# Shaping a helical minibinder against a DUF985 protein

The target is a protein containing DUF985, a domain of unknown function.

Target sequence: MTQDRSGTGNSAVALIEQLRLQPHPEGGWYRETWRAGTQPGTGGERAAGTAILFLLRAGESSHWHRVDAEELWIWQAGDPLELRLAESDYAEVTSLRLGADVAQGEAPQGVVPTGHWQATRPLTPDEGAHGWSLVSCVVVPGFDFAGFELAPPGWEPGQDTSGQGTSEKGTPGQE

The binding site combines strand residues H24, Y30, F148 and L150 with neighbouring loops. These supply a proline at P25, the aromatic rings of F143 and F145, a run from A151 to P153, and charged residues including E26, E45 and D144.

The binder is a 66-residue miniprotein that meets this surface with two helices.

Starting binder sequence: NGQERRLKKFARFLRKWERELEELEKKGSKLAKEWYELKLKYYKMFLEMYKEEKAQYEKDMAAANQ

The two are predicted to dock like this:
């Protein structure tokens, strides 16, 4: 195949190599680029902050998850990225379009407060698509496995689910 | 020591995910397969993080014992 007709591919491959990115669990690619020293009062175990580069290609996404820290998303290049948020399991989902086009309502940065659900995906424009989005994600205090929670496939915040798989409108259940 | 305690907690976290993956693999439904695939991808990422932290701990212990 000599050309990517979906608008994805060529510069993503170059960026992955040049930025030394490694695979991310949900697709896309990442690398931790900064880790602060340990924060006093955490028993010497937790960095004061961490940052990654994160690249998502069209069709990839970050699945609903939450962490026990604030997370700052900083758009760097490529297509705009939708950042979806919810304060709790039952809160309405809100969204922010991350990108460089401030005149069109895009924000260069977005903050996910501690414990809020978050999910992201690239927004591929009909014309001039790069086929990828590149962001920095900064977590304060630094990312820690113990504070990470992953939602089940098909689950979304703001649905009135009992966790027993019953719903009024066919909301995806567990298992 | 704090690093050692953290590594033990991380190892328990990984073993919990391994057990959950085994249970999902047994169920066979489409939803369970989707869960399995998603959790397996994250498990692999966390396993790599654990390996890096363990390697750093071993370096720190070697430096302290010089």
């Amino acid at each position: 195949m000599t050309q990517d007709r979906s608008g994805t591919g060529n510069s993503a491959v170059a960026l992955i190599e040049q930025l030394r990115l490694q695979p991310h669990p949900e697709g896309g690619w990442y690398r931790e680029t900064w880790r602060a020293g340990t924060q006093p009062g955490t028993g010497g175990e937790r960095a004061a902050g961490t940052a990654i580069l994160f690249l998502l290609r069209a069709g990839e996404s970050s699945h609903w998850h939450r962490v026990d820290a604030e997370e700052l998303w900083i758009w760097q290049a490529g297509d705009p990225l939708e950042l979806r948020l919810a304060e709790s399991d039952y809160a309405e989902v809100t969204s922010l379009r991350l990108g460089a086009d401030v005149a069109q309502g895009e924000a260069p940065q977005g903050v996910v407060p501690t414990g809020h659900w978050q999910a992201t995906r690239p927004l591929t424009p009909d014309e001039g698509a790069h086929g990828w989005s590149l962001v920095s994600c900064v977590v304060v205090p630094g990312f820690d496995f113990a504070g990470f929670e992953l939602a089940p496939p098909g689950w979304e915040p703001g649905q009135d689910t009992s966790g027993q798989g019953t719903s009024e409108k066919g909301t995806p259940g567990q298992e | 020591n704090g690093q050692e305690r953290r590594l033990k907690k991380f190892a328990r976290f990984l073993r919990k995910w391994e057990r959950e993956l085994e249970e999902l693999e047994k169920k066979g439904s489409k939803l369970a397969k989707e869960w399995y695939e998603l959790k397996l991808k994250y498990y692999k990422m966390f396993l790599e993080m654990y390996k890096e932290e363990k390697a750093q701990y071993e370096k720190d212990m070697a430096a302290a014992n010089q």

Its first helix lays F10 and F13 against target F145, while R6 forms a salt bridge with target D144. Its second helix runs across the site, from W35 beside target P152 to M49 beside target F143. All structures and binding outcomes here are computed predictions, and none has been tested by experiment.

Each candidate is built on the current lead, the best design so far, and compared with it. Mutations always refer to the binder.

## The second helix across the site

Candidate 1 combines F10I, K41V and M49Y, and comes out far behind in the prediction. The binder shifts its pose. Position 10 moves from target F145 to A146, position 49 moves from target F143 to F145, and V41 stays against target P25. Binder R6 also loses target F145, and binder F46 loses target F143. Disturbed packing around these rings is a plausible cause, though no single mutation can be blamed.

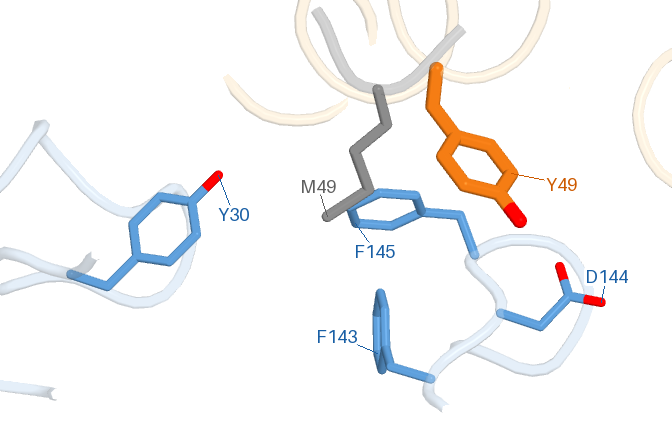
M49Y is shown near target Y30, F143, D144 and F145, with the old side chain gray, the new one orange and target residues blue. Throughout, dashed lines are the polar contacts of just the one model drawn; the description keeps to bonds found in a majority of the models.

Candidate 2, carrying E34Q and M45V, is predicted to diminish binding. Q34 touches target P153 just as the glutamate did. Binder M45 spanned target P25 and Y30, whereas valine reaches only P25, and binder M49 loses target F143. A short, branched side chain probably fills this space less well than flexible methionine.

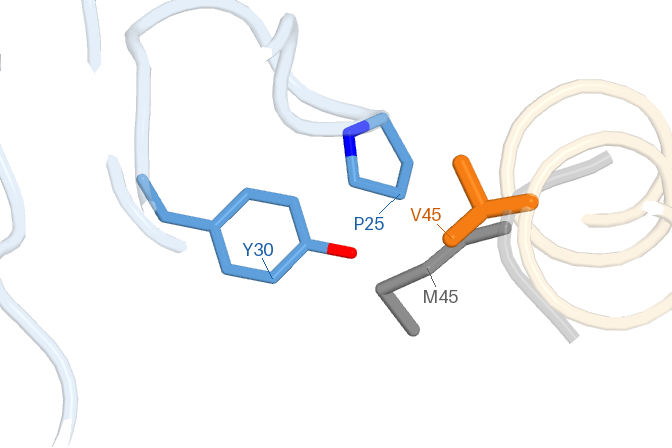
M45V is shown with target P25 and Y30.

With W35Y and Y42F, candidate 3 comes out ahead in the prediction. Y35 keeps the tryptophan's packing along target L150 to P153 and adds a hydrogen bond to the L150 backbone. F42 gives up the tyrosine's hydrogen bond to target E26, but still packs against target P25, E26, F148 and L150, and now H24 as well. Binder W17 also gains target F148. A hydroxyl may be more useful at 35 than at 42, although the pair cannot be separated here. Both mutations enter the current lead.

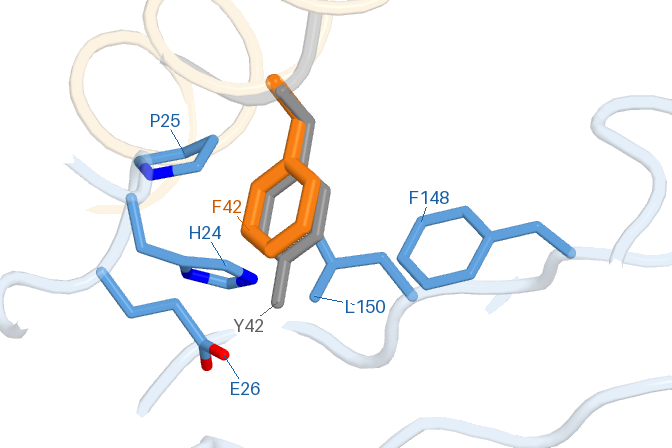
Y42F is shown among target H24, P25, E26, F148 and L150.

## The phenylalanine cluster and P25

Candidate 4 introduces K16Q, K41R and F46H, and predicted binding is sharply reduced. Position 16 has no steady contact in either form, and R41 only grazes target P25. Binder F46 sat against target F143, F145 and F148, but the smaller, more polar histidine retains only F145. On the first helix, R6 loses its salt bridge to target D144, and R6 and K9 leave target F145. New contacts from binder R5 to target E45 and binder W17 to target F145 apparently do not compensate.

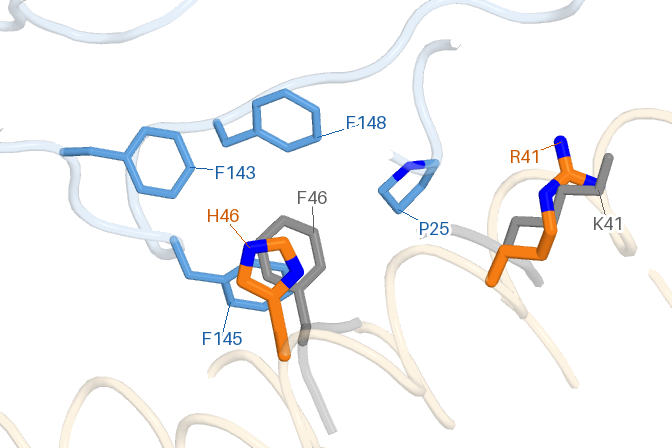
F46H and K41R are shown with target P25, F143, F145 and F148.

Candidate 5 pairs K41A with F46L and is predicted to destabilize the complex. Even alanine at 41 still touches target P25. L46, however, loses target F143 and F148 and scarcely meets F145. Leucine is hydrophobic, but seems to lack the reach and flat face needed among these rings.

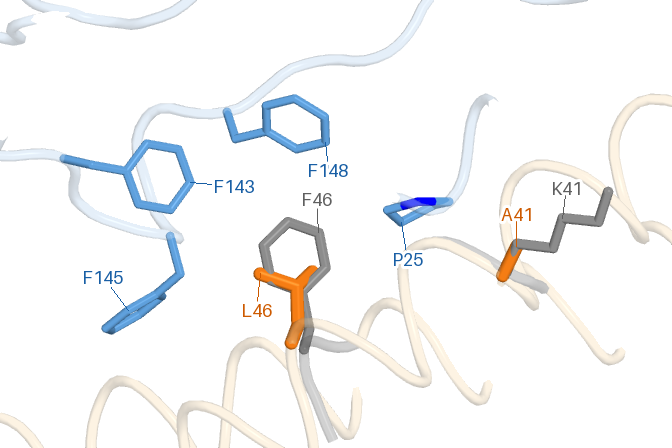
F46L and K41A are shown with target P25, F143, F145 and F148.

Candidate 6, with K41R and F46L, also falls behind in the prediction. R41 packs against target P25 and hydrogen-bonds to its backbone, while L46 again only brushes target F145. Two very different residues at 41 give a similar outcome, which points to the shared F46L as the likely cost.

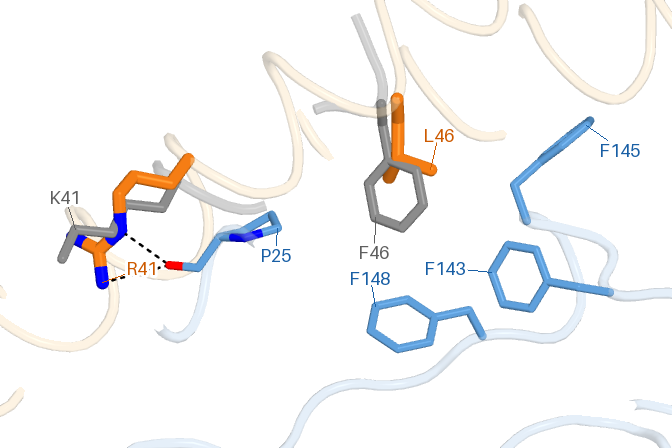
F46L and K41R are shown beside target P25, F143, F145 and F148.

In candidate 7, F10L, K41I and F46W are predicted to diminish binding greatly. L10 keeps target F145, and binder M49 gains it, but I41 has no lasting contact with the target. W46 touches target F143 and F145 while missing F148. A larger ring does not necessarily cover more of a site, although the other mutations may share responsibility.

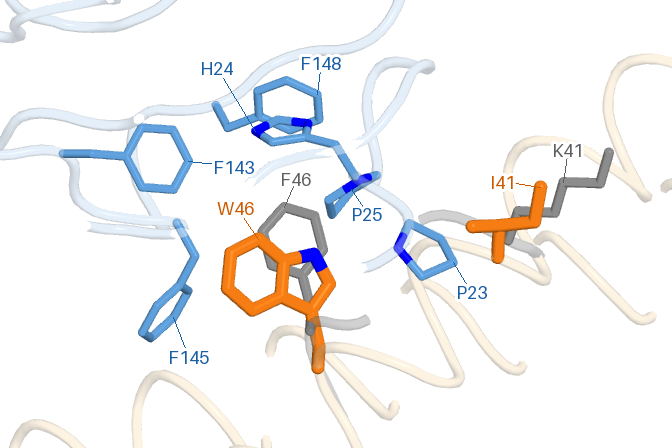
F46W and K41I are shown with target P23, H24, P25, F143, F145 and F148.

## The surface from H24 to L150

Candidate 8 carries F10L, E20H and F42N, and lands far behind in the prediction. No reliable pose emerges, so its contacts cannot be read. In the current lead, F10 touches target F145, E20 has no steady partner, and F42 bridges target H24, P25 and E26 to F148 and L150. Replacing that central ring with a small polar amide is the likeliest source of trouble.

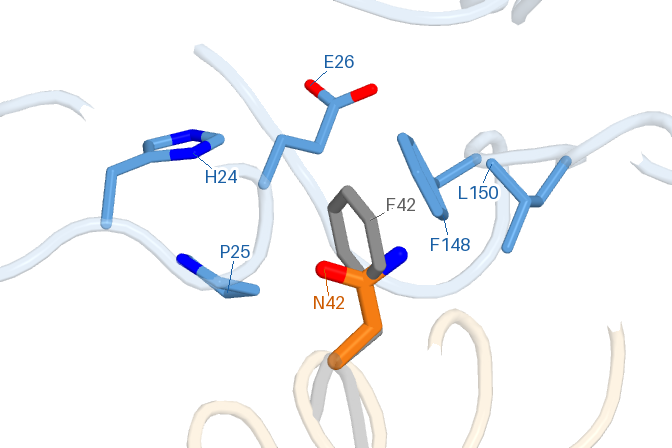
F42N is shown with target H24, P25, E26, F148 and L150, with the variant laid onto the earlier design's pose.

F42Q and F46I, together in candidate 9, are predicted to destabilize the complex severely. Again the binder cannot be placed with confidence. Both original phenylalanines lie on one helical face and meet at target F148, so removing them probably strips away much of the interface's hydrophobic core.

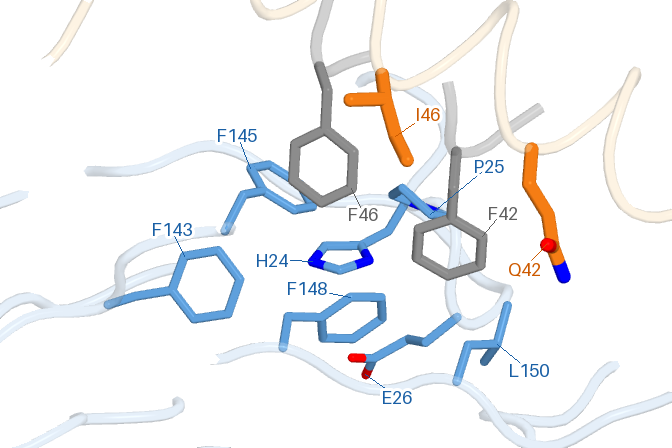
F42Q and F46I are shown with target H24, P25, E26, F143, F145, F148 and L150.

For candidate 10, with L38A and F42Y, predicted binding is greatly reduced. The pose is too uncertain to interpret. In the current lead, L38 contacts target H63, L150 and P153, a spread that alanine could hardly cover. Tyrosine at 42 was compatible with the starting pose, which makes the shortened side chain at 38 the stronger suspect.

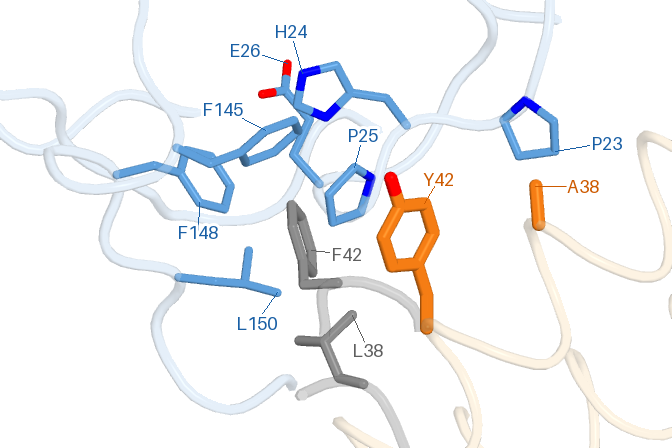
F42Y and L38A are shown with target P23, H24, P25, E26, F145, F148 and L150.

Candidate 11 combines E34L with F42Y and comes out behind in the prediction. Position 34 only skims target P153 in either form. Y42 keeps all the phenylalanine's packing partners and restores the hydrogen bond to target E26. An added hydrogen bond therefore guarantees nothing. The cost of drawing a hydroxyl out of water may outweigh it, but E34L could also contribute.

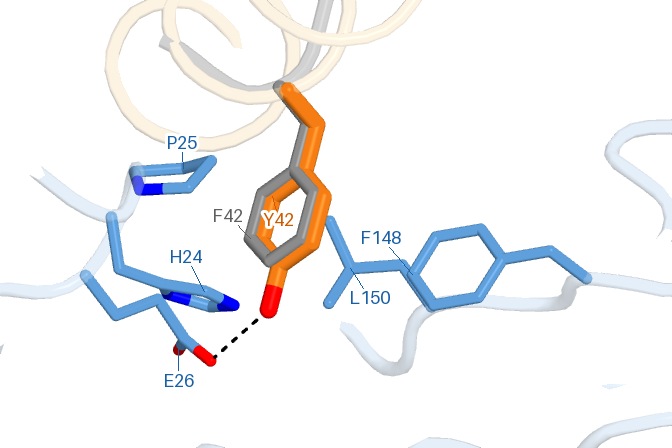
F42Y is shown among target H24, P25, E26, F148 and L150.

## The proline loop and the Y30 edge

Candidate 12 makes K9V, Y35M and F46L, and is predicted to diminish binding drastically. It yields no dependable pose. The mutations replace K9 beside target F145, Y35 along target L150 to P153, and F46 in the aromatic cluster. Earlier F46L candidates kept a pose, so the further changes probably add to the damage. Methionine at 35 offers neither a ring to lay against prolines nor a hydroxyl for the target backbone.

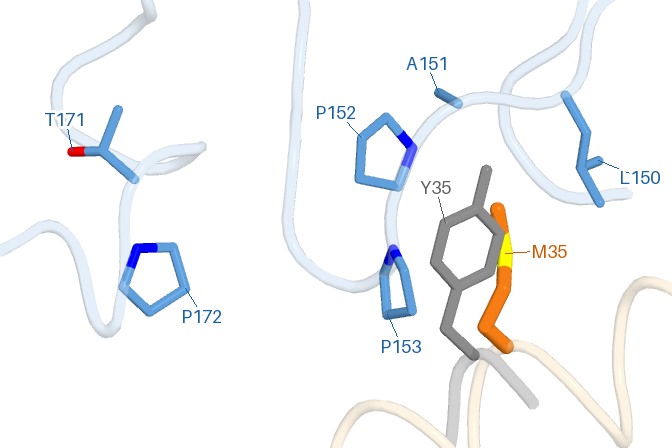
Y35M is shown with target L150, A151, P152, P153, T171 and P172.

With E20D, L31E and M45F in candidate 13, predicted binding is essentially unchanged. Position 20 remains without a steady partner, and E31 loses leucine's faint contact with target P153. F45 touches target P25 and Y30, where this lead's methionine touches only P25. Position 45 appears to tolerate a ring, though small gains and losses could be cancelling. The current lead is retained.

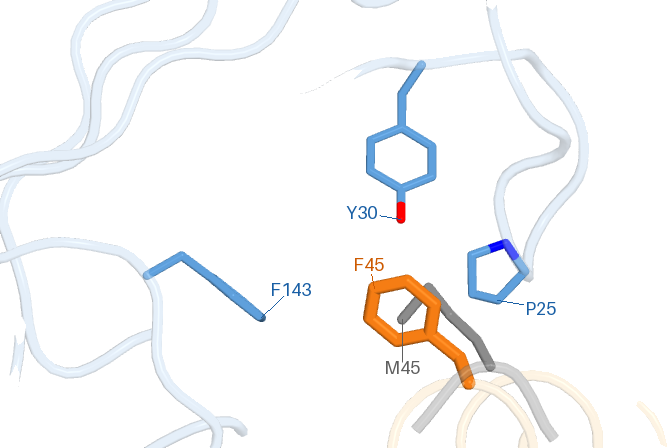
M45F is shown with target P25, Y30 and F143.

## The first helix and the loop from D144 to A146

Candidate 14, carrying F13V and K41R, is predicted to boost binding substantially. V13 keeps target F145 and adds A146, while R41 adds a hydrogen bond to the backbone of target P25. Nearby, binder F10 gains target D144 and A146, and binder L14 gains target F145, which R6 and K9 release. A smaller residue at 13 may let the helix settle more snugly against the loop, although the arginine's share is not isolated. This becomes the current lead.

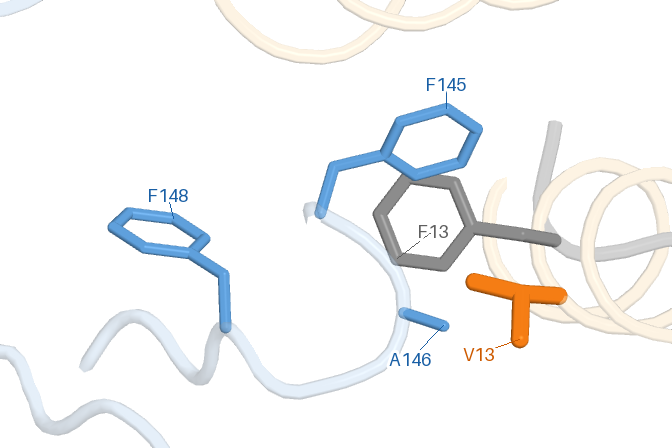
F13V is shown with target F145, A146 and F148.

Candidate 15 applies Q3R, F10Q and R41K, and predicted binding is improved. R3 touches target E45 as the glutamine did, now with a complementary charge. Q10 keeps target F145, loses A146, and replaces packing against D144 with a hydrogen bond, a natural role for an amide beside a carboxylate. K41 still touches target P25 without the backbone bond, so that bond appears dispensable. Binder R6 loses target E45, and binder V13 loses target F145. All three mutations are carried into the current lead.

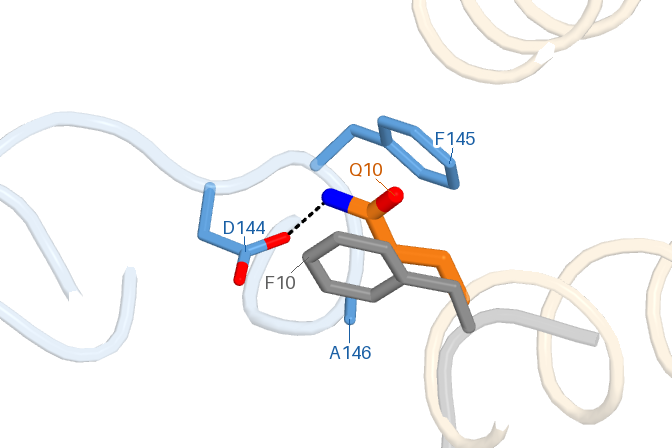
F10Q is shown with target D144, F145 and A146.

## The surroundings of F148 and L150

Candidate 16 combines W17V and F46W, and is predicted to destabilize the complex. Binder W17 rested on target F148, which valine no longer reaches. W46 contacts target F145 and F148 but loses F143. As in candidate 7, tryptophan covers only part of the cluster, and either lost contact could matter.

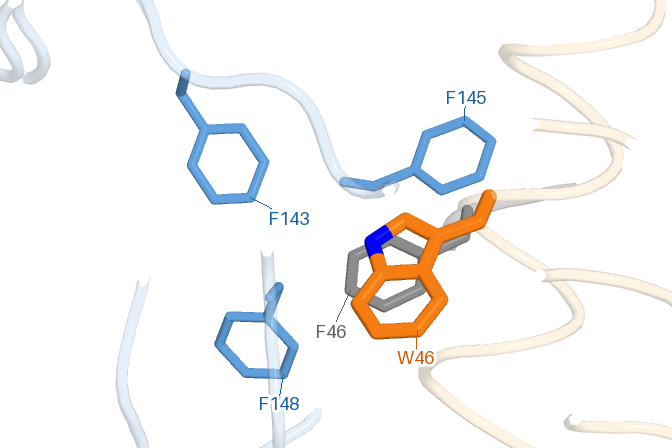
F46W is shown with target F143, F145 and F148.

With L38I and M45Q, candidate 17 comes out behind in the prediction. Binder L38 touched target E26, H63 and L150, whereas isoleucine keeps only L150. Q45 retains target P25, gains F145 and trades packing on Y30 for a hydrogen bond. Binder F42 also gains target F145, but binder Q10 and L14 lose it, and binder F46 loses target F143. The new polar contact seems insufficient to offset the thinner packing.

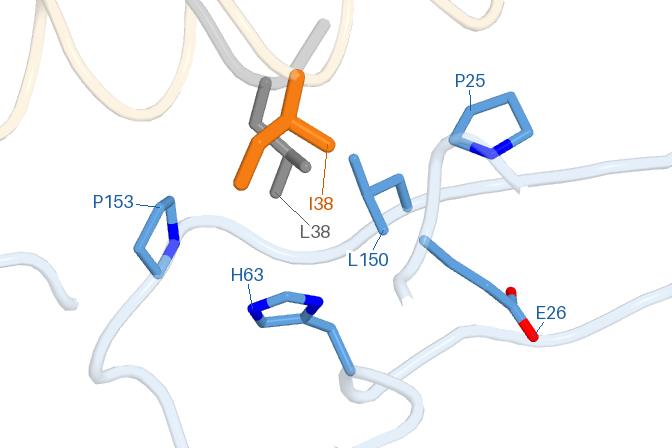
L38I is shown with target P25, E26, H63, L150 and P153.

## The resulting design

Candidate 15 is the best design overall. It differs from the start by Q3R, F10Q, F13V, W35Y and Y42F, has a confidently predicted interface, and comes out far ahead of the starting binder in the prediction.

Final binder sequence: NGRERRLKKQARVLRKWERELEELEKKGSKLAKEYYELKLKFYKMFLEMYKEEKAQYEKDMAAANQ

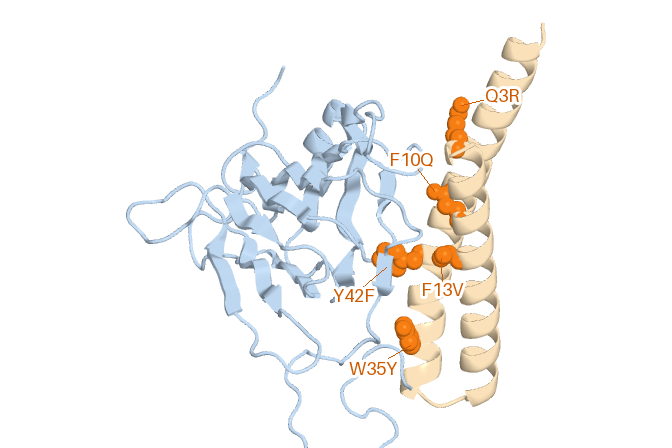
The final complex is shown with the target pale blue, the binder pale orange and the side chains that differ from the start as orange spheres.

## What this target wants from a binder

The predictions favor a hydrophobic ridge along the binder's second helix. Phenylalanine at 42 bridges target H24, P25 and E26 to F148 and L150, while phenylalanine at 46 engages target F143, F145 and F148 together. Leucine at 38 reaches target H63 and L150, and tyrosine at 35 lies along the proline loop while hydrogen-bonding to its backbone. Position 45 suits methionine and appears to accept phenylalanine. Lysine or arginine can serve at 41.

On the first helix, the predictions favor a compact valine at 13, with L14 and W17 resting on target F145 and F148. Polar side chains suit the acidic rim, where binder R6 and Q10 engage target D144 and binder R3 lies beside target E45.

The changes to avoid, by these predictions, are replacing F46, putting a polar amide at 42, shortening or reshaping L38, and removing the ring at 35 or 17. Because mutations were tested in groups, these preferences remain inferences, best supported at position 46. Across the site, the predictions favor hydrogen bonds that preserve close packing over those that come at its expense.